Student: The target is the N-terminal cyclin domain of Candida albicans G2/mitotic-specific cyclin-4: EIFNYLHELENKFTPDPNYMDFQDDLKWEMRAVLIDWVVQVHARFNLFSETLYLTVNYIDRFLSKRRVSLSRFQLVGAVALFIAAKYEEINCPTVQEIAYMADNAYSIDEFLKAERFMIDVLEFDL

The starting antibody Fv, numbered sequentially along each chain, is: VH: QVQLQESGPGLVKPSQTLSLTCSFSGFSASILSSNVGWIRQPSGKGLEWLAYISSFDVIHYNPSLKSRLTISKDTSKNQVSLKITSVTAADTAVYFCARADFRTLDYWGQGTLVTVSS VL: DIQMTQSTSSLSASVGDRVTITCRASQRINKKLAWYQQKPGKAVKLLIYYASSLQSGVPSRFSGSGSGTDYTLTISSLQQEDFATYFCQQYLELPLTFGQGTKLEIK

Predicted starting complex, target first:
């Protein structure tokens, strides 16, 4: 009983190691571009290392569960960073600051909707 | 080390389309992970930003020229191209491509002169 | 559009001088300002970003300051290789816009 429960928790929080096979528009090379961008944004805001690790985990878990078009790929990274920063940081970047770092490719409303959707997909186990 | 090199026609007649190419070179240089902008400088004048394309294919044009500009990239050739339609003498300038880092321009090509003349 | 003004188009100085170049934005730009050096026949070089942050590989004699609408580039001890044209650029919003440039000439 308890071993089944522990196994279920492990699976819930572990990204699928082959999730790019699930994705229609994305490849592992594109993940490297996204993570590099996230690392640069993280450095520009001088965030804690824990924030970066959480961001990468959130990205991988989300992409394991939902298909993402190439046009929305950067939004996934930006929203993951925003959620992780709200959890880990005393002085979290504003949604306006995050949108600016994404070249304002997405409106504030799009960011806020994507934030709520990612929280739902990750089941509030942040 | 990243190097950028502009290539253009040198001379273009009025009303024609000006086509420019920016080539990335150097070890590990890739436009897949780079943001690229185009800037021009008429003789003896200041710099004017034209267009920019991000590593995520987000495109921005200077609104003053938006209807005449097309920026695109070809990742297989590691190149970014800019086209300007219906050129006039006012389009005579040195044209630069540059890598962008959050809207600053950290590596520039040396520029290519384009003259629009009958 | 945000207009950038460099009121001085040309400045003469001697090697060793302290030089200050000014740039004014038509609205507050929250330190989203860069400085560039342009020499004939050479690629343009980024010197300063975020108003005061020194780009890697740029000599420490270069410094930037300012906030709001008013920004400055300072060269603390002018060297022979510093004779060039200097441009400011705002990057708060698109379109990206540049100052008209300040040409620094040797006496």
């Amino acid at each position: 009983e308890i071993f089944n429960y522990l196994h279920e928790l492990e699976n819930k929080f572990t990204p699928d190691p082959n999730y790019m096979d699930f994705q229609d528009d994305l490849k592992w090379e594109m993940r490297a571009v996204l993570i590099d961008w996230v690392v640069q944004v993280h450095a520009r805001f001088n965030l804690f290392s824990e924030t970066l690790y959480l961001t990468v985990n959130y990205i991988d878990r989300f992409l394991s569960k939902r298909r993402v078009s190439l046009s929305r790929f950067q939004l996934v990274g930006a929203v993951a960073l925003f959620i992780a920063a709200k959890y880990e940081e005393i002085n979290c970047p504003t949604v306006q600051e995050i949108a600016y770092m994404a070249d304002n490719a997405y409106s504030i409303d799009e960011f806020l909707k994507a934030e709520r959707f990612m929280i739902d997909v990750l089941e509030f186990d942040l | 080390q990243v190097q950028l090199q502009e290539s253009g026609p040198g001379l273009v007649k009025p009303s024609q389309t000006l086509s420019l190419t920016c080539s990335f070179s150097g070890f590990s240089a890739s436009i897949l992970s780079s943001n690229v902008g185009w800037i021009r400088q008429p003789s003896g004048k200041g710099l004017e930003w034209l267009a920019y394309i991000s590593s995520f294919d987000v495109i921005h044009y200077n609104p003053s020229l938006k209807s005449r500009l097309t920026i695109s990239k070809d990742t297989s050739k590691n190149q970014v191209s800019l086209k300007i339609t219906s050129v006039t003498a006012a389009d005579t300038a040195v044209y630069f491509c540059a890598r962008a880092d959050f809207r600053t321009l950290d590596y520039w090509g040396q520029g290519t002169l384009v003259t629009v003349s009958s | 559009d945000i207009q950038m003004t460099q009121s001085t188009s040309s400045l003469s100085a001697s090697v060793g001088d302290r030089v200050t170049i000014t740039c004014r934005a038509s609205q507050r730009i929250n330190k989203k300002l860069a400085w560039y050096q342009q020499k004939p026949g050479k690629a343009v070089k980024l010197l300063i970003y975020y108003a005061s942050s020194l780009q890697s590989g740029v000599p420490s004699r270069f410094s930037g300051s300012g906030s709001g609408t008013d920004y400055t580039l300072t060269i603390s001890s002018l060297q022979q290789e510093d004779f060039a044209t200097y441009f400011c650029q705002q990057y708060l919003e698109l379109p990206l816009t540049f100052g008209q440039g300040t040409k620094l000439e040797i006496k």

Tutor: All structures and binding outcomes here are computed predictions, not measurements.

Student: The first round is heavy-chain S55A/H60R. Ser55 grazes target Val33, and His60 hydrogen-bonds to the backbone of target Asp103. How would affinity compare with the start?

Tutor: Predicted affinity is roughly unchanged, so the start remains the running best. Ala55 keeps the light contact, while Arg60 bonds to the backbone of target Asp103 and Asn104.

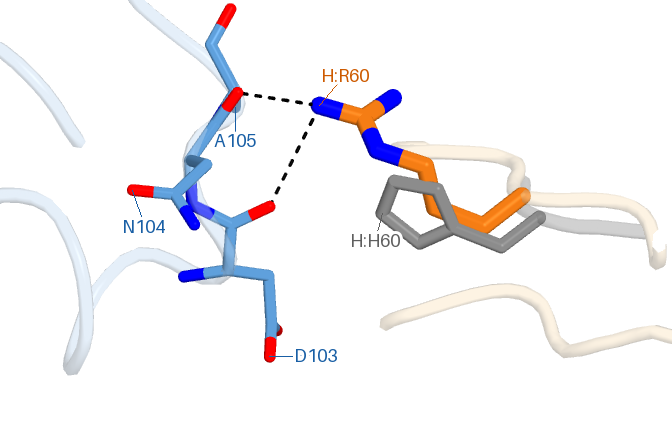
Heavy-chain H60R, old side chain gray and new orange, with target Asp103, Asn104 and Ala105 in blue. Only one of the repeated predictions is pictured each time, with dashes for its possible hydrogen bonds; the description keeps to bonds found in a majority of the models.

Student: Light-chain Lys32 rests against target Tyr100. Is K32R beneficial, detrimental or neutral?

Tutor: Neutral in the prediction, and not kept. Arginine preserves the charge but only brushes that ring.

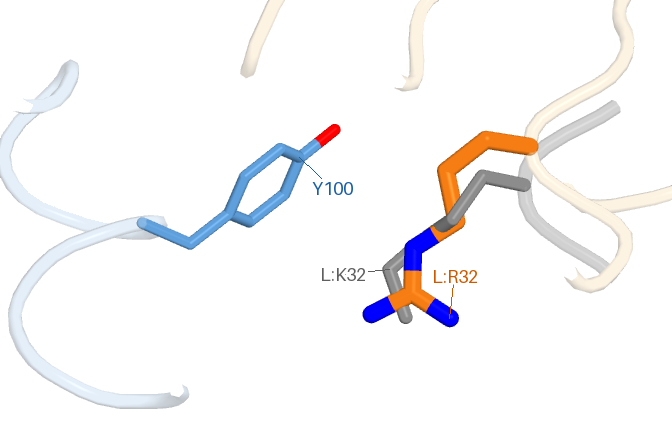
Light-chain K32R beside target Tyr100.

Student: Heavy-chain Leu32 skims target Glu29 and Val33, and Ser55 skims that valine too. How does L32A/S55M compare with the running best?

Tutor: It matches it closely in predicted affinity, so neither mutation stays. Met55 packs against target Val33 and Trp37, but Ala32 loses target Glu29, and heavy-chain Val58 loosens from target Ala105. Gains and losses may cancel.

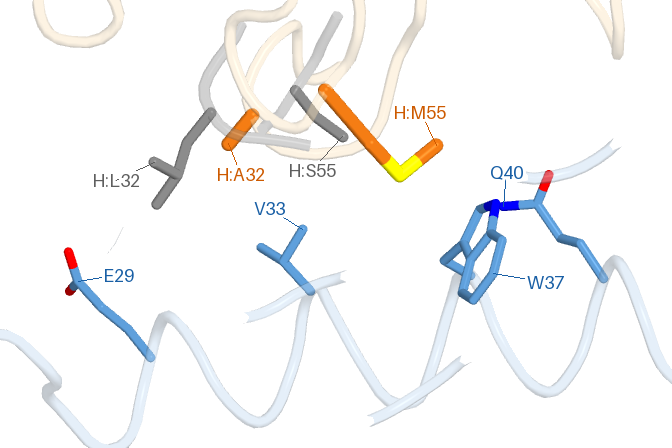
Heavy-chain L32A/S55M with target Glu29, Val33, Trp37 and Gln40.

Student: Heavy-chain Ser33 lightly touches target Val33. Does binding survive S33V?

Tutor: Yes, predicted binding is about the same, and the start stands. The new valine only skims target Val33 and Asp36, probably burying little surface.

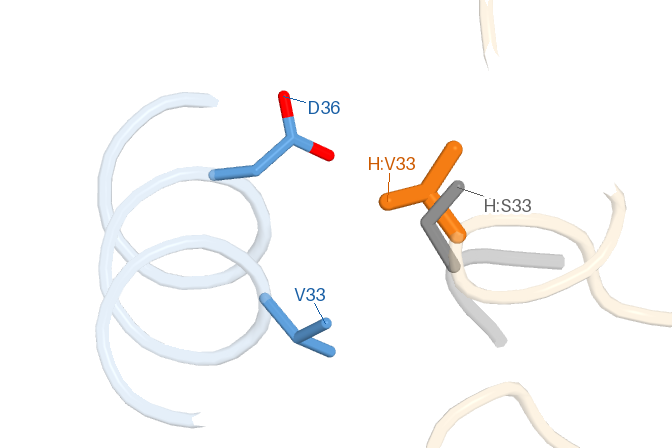
Heavy-chain S33V near target Val33 and Asp36.

Student: Imagine only heavy-chain S54K, where the serine just reaches target Asp103. How would affinity compare?

Tutor: It is predicted to be far lower, so serine stays. No reliable binding pose emerges to explain why. Lysine might seem to suit a nearby acid, but may be too long to fit here.

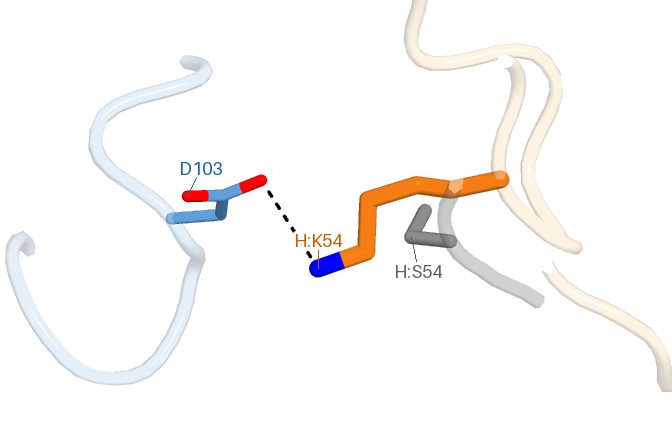
Heavy-chain S54K with target Asp103.

Student: Heavy-chain Phe56 packs against target Val33, Leu34, Trp37 and Gln74, and heavy-chain Phe102 against target Trp37, Gln40, Val41, Arg44 and Met101. Which label fits F56M/F102M?

Tutor: Strongly detrimental to predicted binding, and discarded. The antibody cannot be placed with confidence. Flexible methionines may replace flat, rigid rings poorly, though neither mutation can be blamed individually.

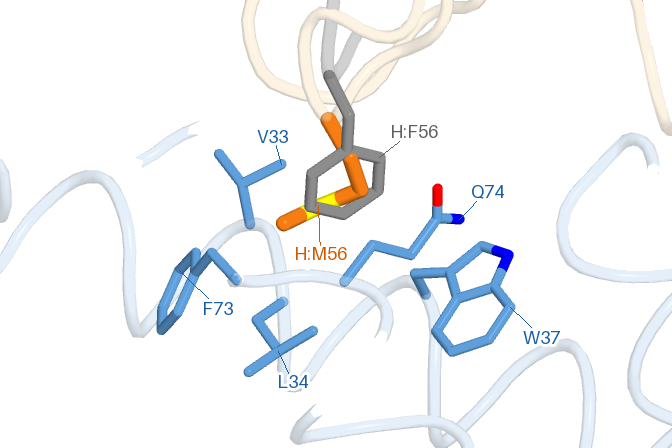
Heavy-chain F56M with target Val33, Leu34, Trp37, Phe73 and Gln74.

Student: How does heavy-chain S33N/V58T with light-chain L92E compare? Ser33 grazes target Val33, Val58 sits against target Ala105, and Leu92 brushes target Tyr100.

Tutor: It is predicted to outperform the start and becomes the running best. Asn33 lightly touches target Val33 and Asp36, Thr58 target Gln74 and Ala105, and Glu92 target Tyr100. Polar groups may suit these edge positions, but such faint contacts neither explain the gain nor single out its source.

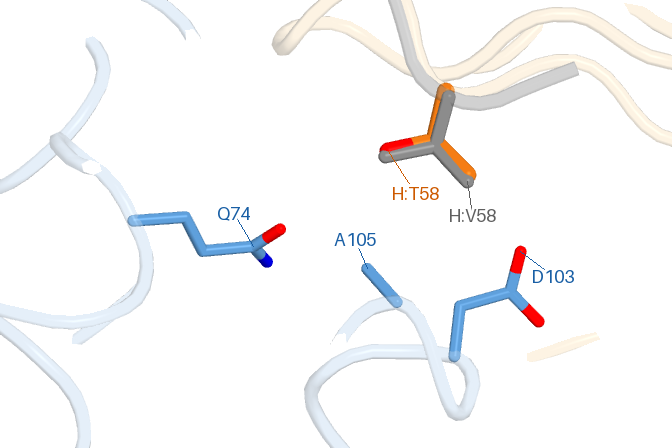
Heavy-chain V58T with target Gln74, Asp103 and Ala105.

Student: Does binding survive heavy-chain N33W/F56M with light-chain K32M? Asn33 skims target Val33 and Asp36, Phe56 covers its patch, now including target Phe73, and Lys32 lies against target Tyr100.

Tutor: No, predicted binding weakens sharply, and all three are dropped. There is no dependable pose. F56M is shared with an earlier collapse, making it suspect, but the bulky tryptophan or lost lysine could also matter.

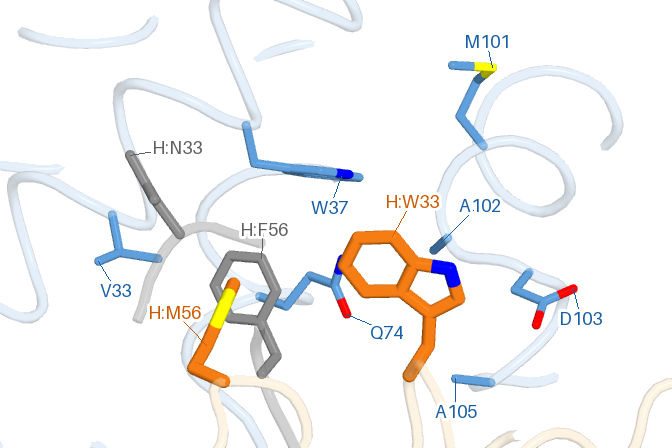
Heavy-chain N33W/F56M with target residues including Val33, Trp37 and Gln74.

Student: Suppose the only mutation is heavy-chain H60R, replacing the histidine bonded to target Asp103's backbone. What happens to affinity?

Tutor: Predicted affinity is lower, so histidine stays. Arg60 adds a bond to target Asn104's backbone, but heavy-chain Phe102 shifts from target Trp37, Gln40 and Val41 toward Tyr100. The lost packing probably outweighs the added bond.

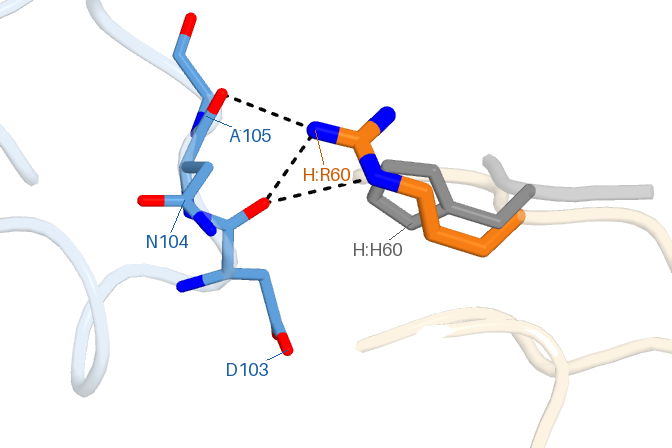
Heavy-chain H60R with target Asp103, Asn104 and Ala105.

Student: Heavy-chain Thr58 grazes target Gln74 and Ala105, and light-chain Lys32 leans on target Tyr100. How would you label T58V/K32D?

Tutor: Detrimental in the prediction, and not kept. Val58 packs against target Ala105, while Asp32 hydrogen-bonds to target Tyr100 and forms a salt bridge with target Arg44. Heavy-chain Asp101 loses its own bridge to that arginine, and both heavy-chain phenylalanines lose some packing. The new acid may be competing with the existing one.

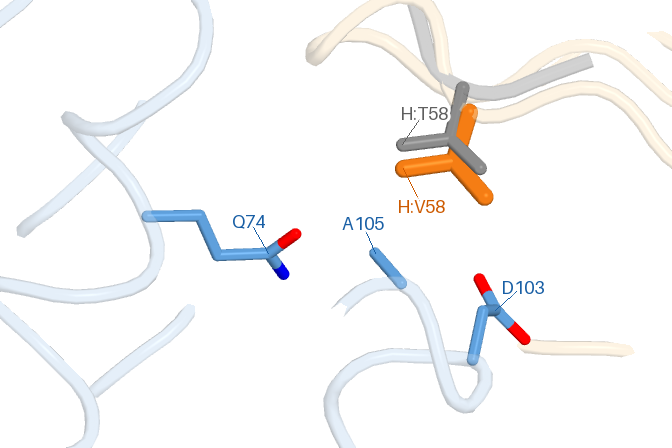
Heavy-chain T58V with target Gln74, Asp103 and Ala105.

Student: How does heavy-chain S55A alone compare, given the serine's faint contact with target Val33?

Tutor: It beats the running best in predicted affinity and takes its place. Ala55 still only grazes that valine, so contacts don't explain the gain. Shedding a hydroxyl beside a hydrophobic surface may help.

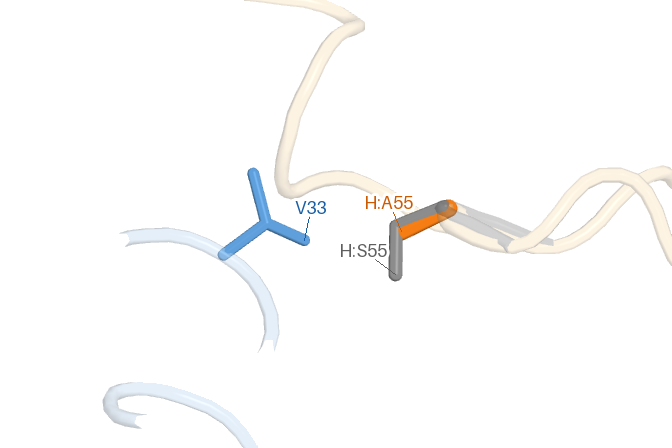
Heavy-chain S55A beside target Val33.

Student: Does binding survive heavy-chain N33T/F102L with light-chain K32N? Asn33 now packs against target Val33, Phe102 fills its site by target Trp37, and Lys32 meets target Tyr100.

Tutor: No, it is predicted to weaken, so none stays. Thr33 keeps its packing and Asn32 hydrogen-bonds to target Tyr100, but of the phenylalanine's partners Leu102 holds only target Met101. Heavy-chain Phe56 also loses target Trp37. Leucine may be too small, though its effect isn't isolated.

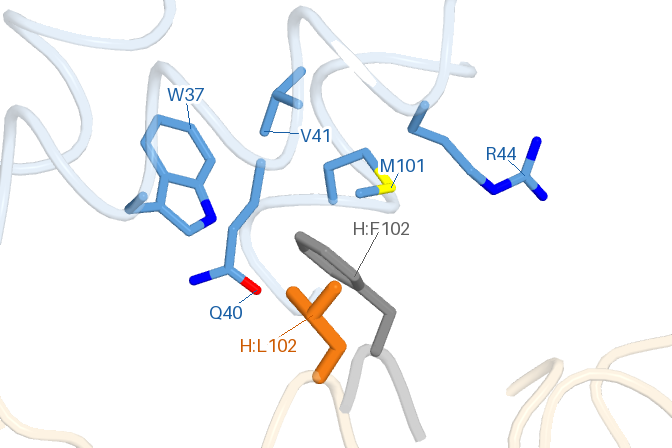
Heavy-chain F102L with target Trp37, Gln40, Val41, Arg44 and Met101.

Student: Imagine heavy-chain H60R with light-chain L94F. His60 bonds to target Asp103's backbone, and Leu94 has no consistent target contact. How would affinity compare?

Tutor: Predicted affinity is higher, and both are carried forward. Arg60 bonds to the backbone of target Asp103 and Asn104, Phe94 brushes target Asp103, and heavy-chain Arg103 gains a bond to target Tyr100's backbone. This time heavy-chain Phe102 keeps its packing. Since H60R alone hurt earlier, light-chain Phe94 or the inherited heavy-chain Ala55 may help accommodate it.

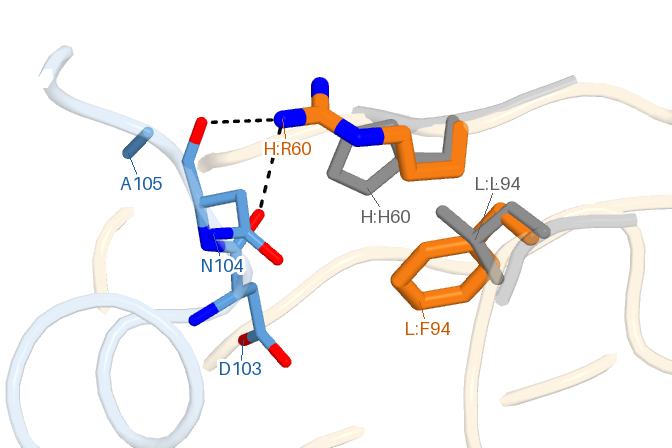
Heavy-chain H60R and light-chain L94F with target Asp103, Asn104 and Ala105.

Student: Which label suits heavy-chain T58V/F102G? Thr58 skims target Gln74, Asp103 and Ala105, while Phe102 occupies its usual site by target Trp37.

Tutor: Severely detrimental to predicted binding, and rejected. No trustworthy pose remains. Removing the entire phenylalanine side chain seems the likelier cause, as the start docked with heavy-chain Val58.

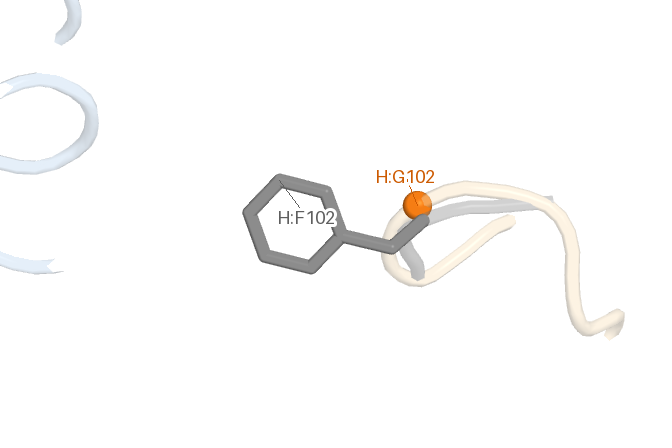
Heavy-chain F102G, with the old binder laid onto the new pose and no target residue near enough to draw.

Student: How does heavy-chain N33L/F102V with light-chain K32I compare? The old residues contact target Val33, the Trp37 site and Tyr100, respectively.

Tutor: It falls far short in predicted affinity, and the running best stands. Leu33 moves to target Glu29 and Met30, Val102 holds only target Gln40, and Ile32 meets target Arg44. Heavy-chain Asp101 loses its salt bridge and nears the like-charged target Asp36. Losing the ring may let the interface slip, though any of these mutations could contribute.

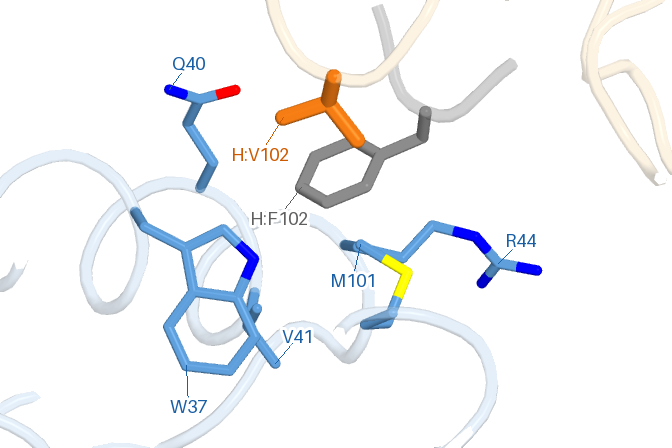
Heavy-chain F102V with target Trp37, Gln40, Val41, Arg44 and Met101.

Student: Does binding survive heavy-chain T58H, where threonine lightly touches target Gln74, Asp103 and Ala105?

Tutor: No, predicted binding weakens, so threonine stays. His58 hydrogen-bonds to target Gln74 and Tyr106 and packs against target Ala105 and Tyr106. These added contacts don't explain the loss; burying a polar ring may cost more than it returns.

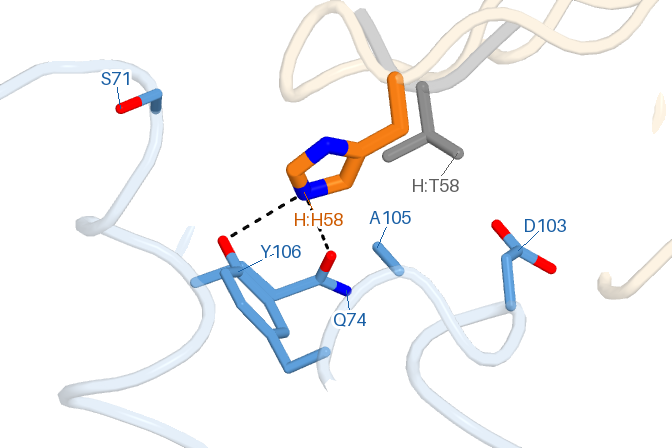
Heavy-chain T58H with target Ser71, Gln74, Asp103, Ala105 and Tyr106.

Student: Which design is best overall?

Tutor: The one with heavy-chain S33N/S55A/V58T/H60R and light-chain L92E/L94F. It has a confidently modelled interface and is predicted to bind far better than the start: VH: QVQLQESGPGLVKPSQTLSLTCSFSGFSASILNSNVGWIRQPSGKGLEWLAYISAFDTIRYNPSLKSRLTISKDTSKNQVSLKITSVTAADTAVYFCARADFRTLDYWGQGTLVTVSS VL: DIQMTQSTSSLSASVGDRVTITCRASQRINKKLAWYQQKPGKAVKLLIYYASSLQSGVPSRFSGSGSGTDYTLTISSLQQEDFATYFCQQYEEFPLTFGQGTKLEIK

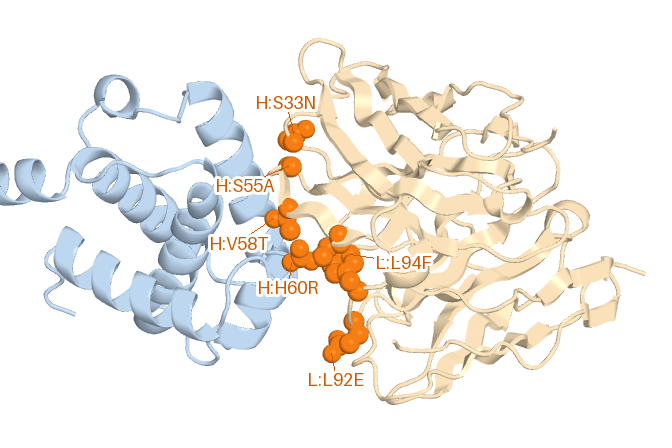
The final complex, target pale blue and binder pale orange, with side chains that differ from the start as orange spheres.

Student: What does this target want from a binder?

Tutor: The predictions favor aromatic rings at heavy-chain Phe56 and Phe102, covering the helical surface around target Trp37. Beside them, they favor paired charges: heavy-chain Asp101 with target Arg44, and heavy-chain Arg103 with target Asp103, which heavy-chain Tyr52 also hydrogen-bonds. Light-chain Lys32 and Tyr91 hold target Tyr100.

At the edges, they favor a small alanine at heavy-chain 55 and, as a group, polar heavy-chain Asn33 and Thr58 with light-chain Glu92. Heavy-chain Arg60 is part of a gain only alongside light-chain Phe94.

They disfavor lysine at heavy-chain 54, histidine at heavy-chain 58, possibly an acid at light-chain 32, and every tried combination that replaces either central phenylalanine. Extra hydrogen bonds seem a poor trade whenever those rings lose their packing.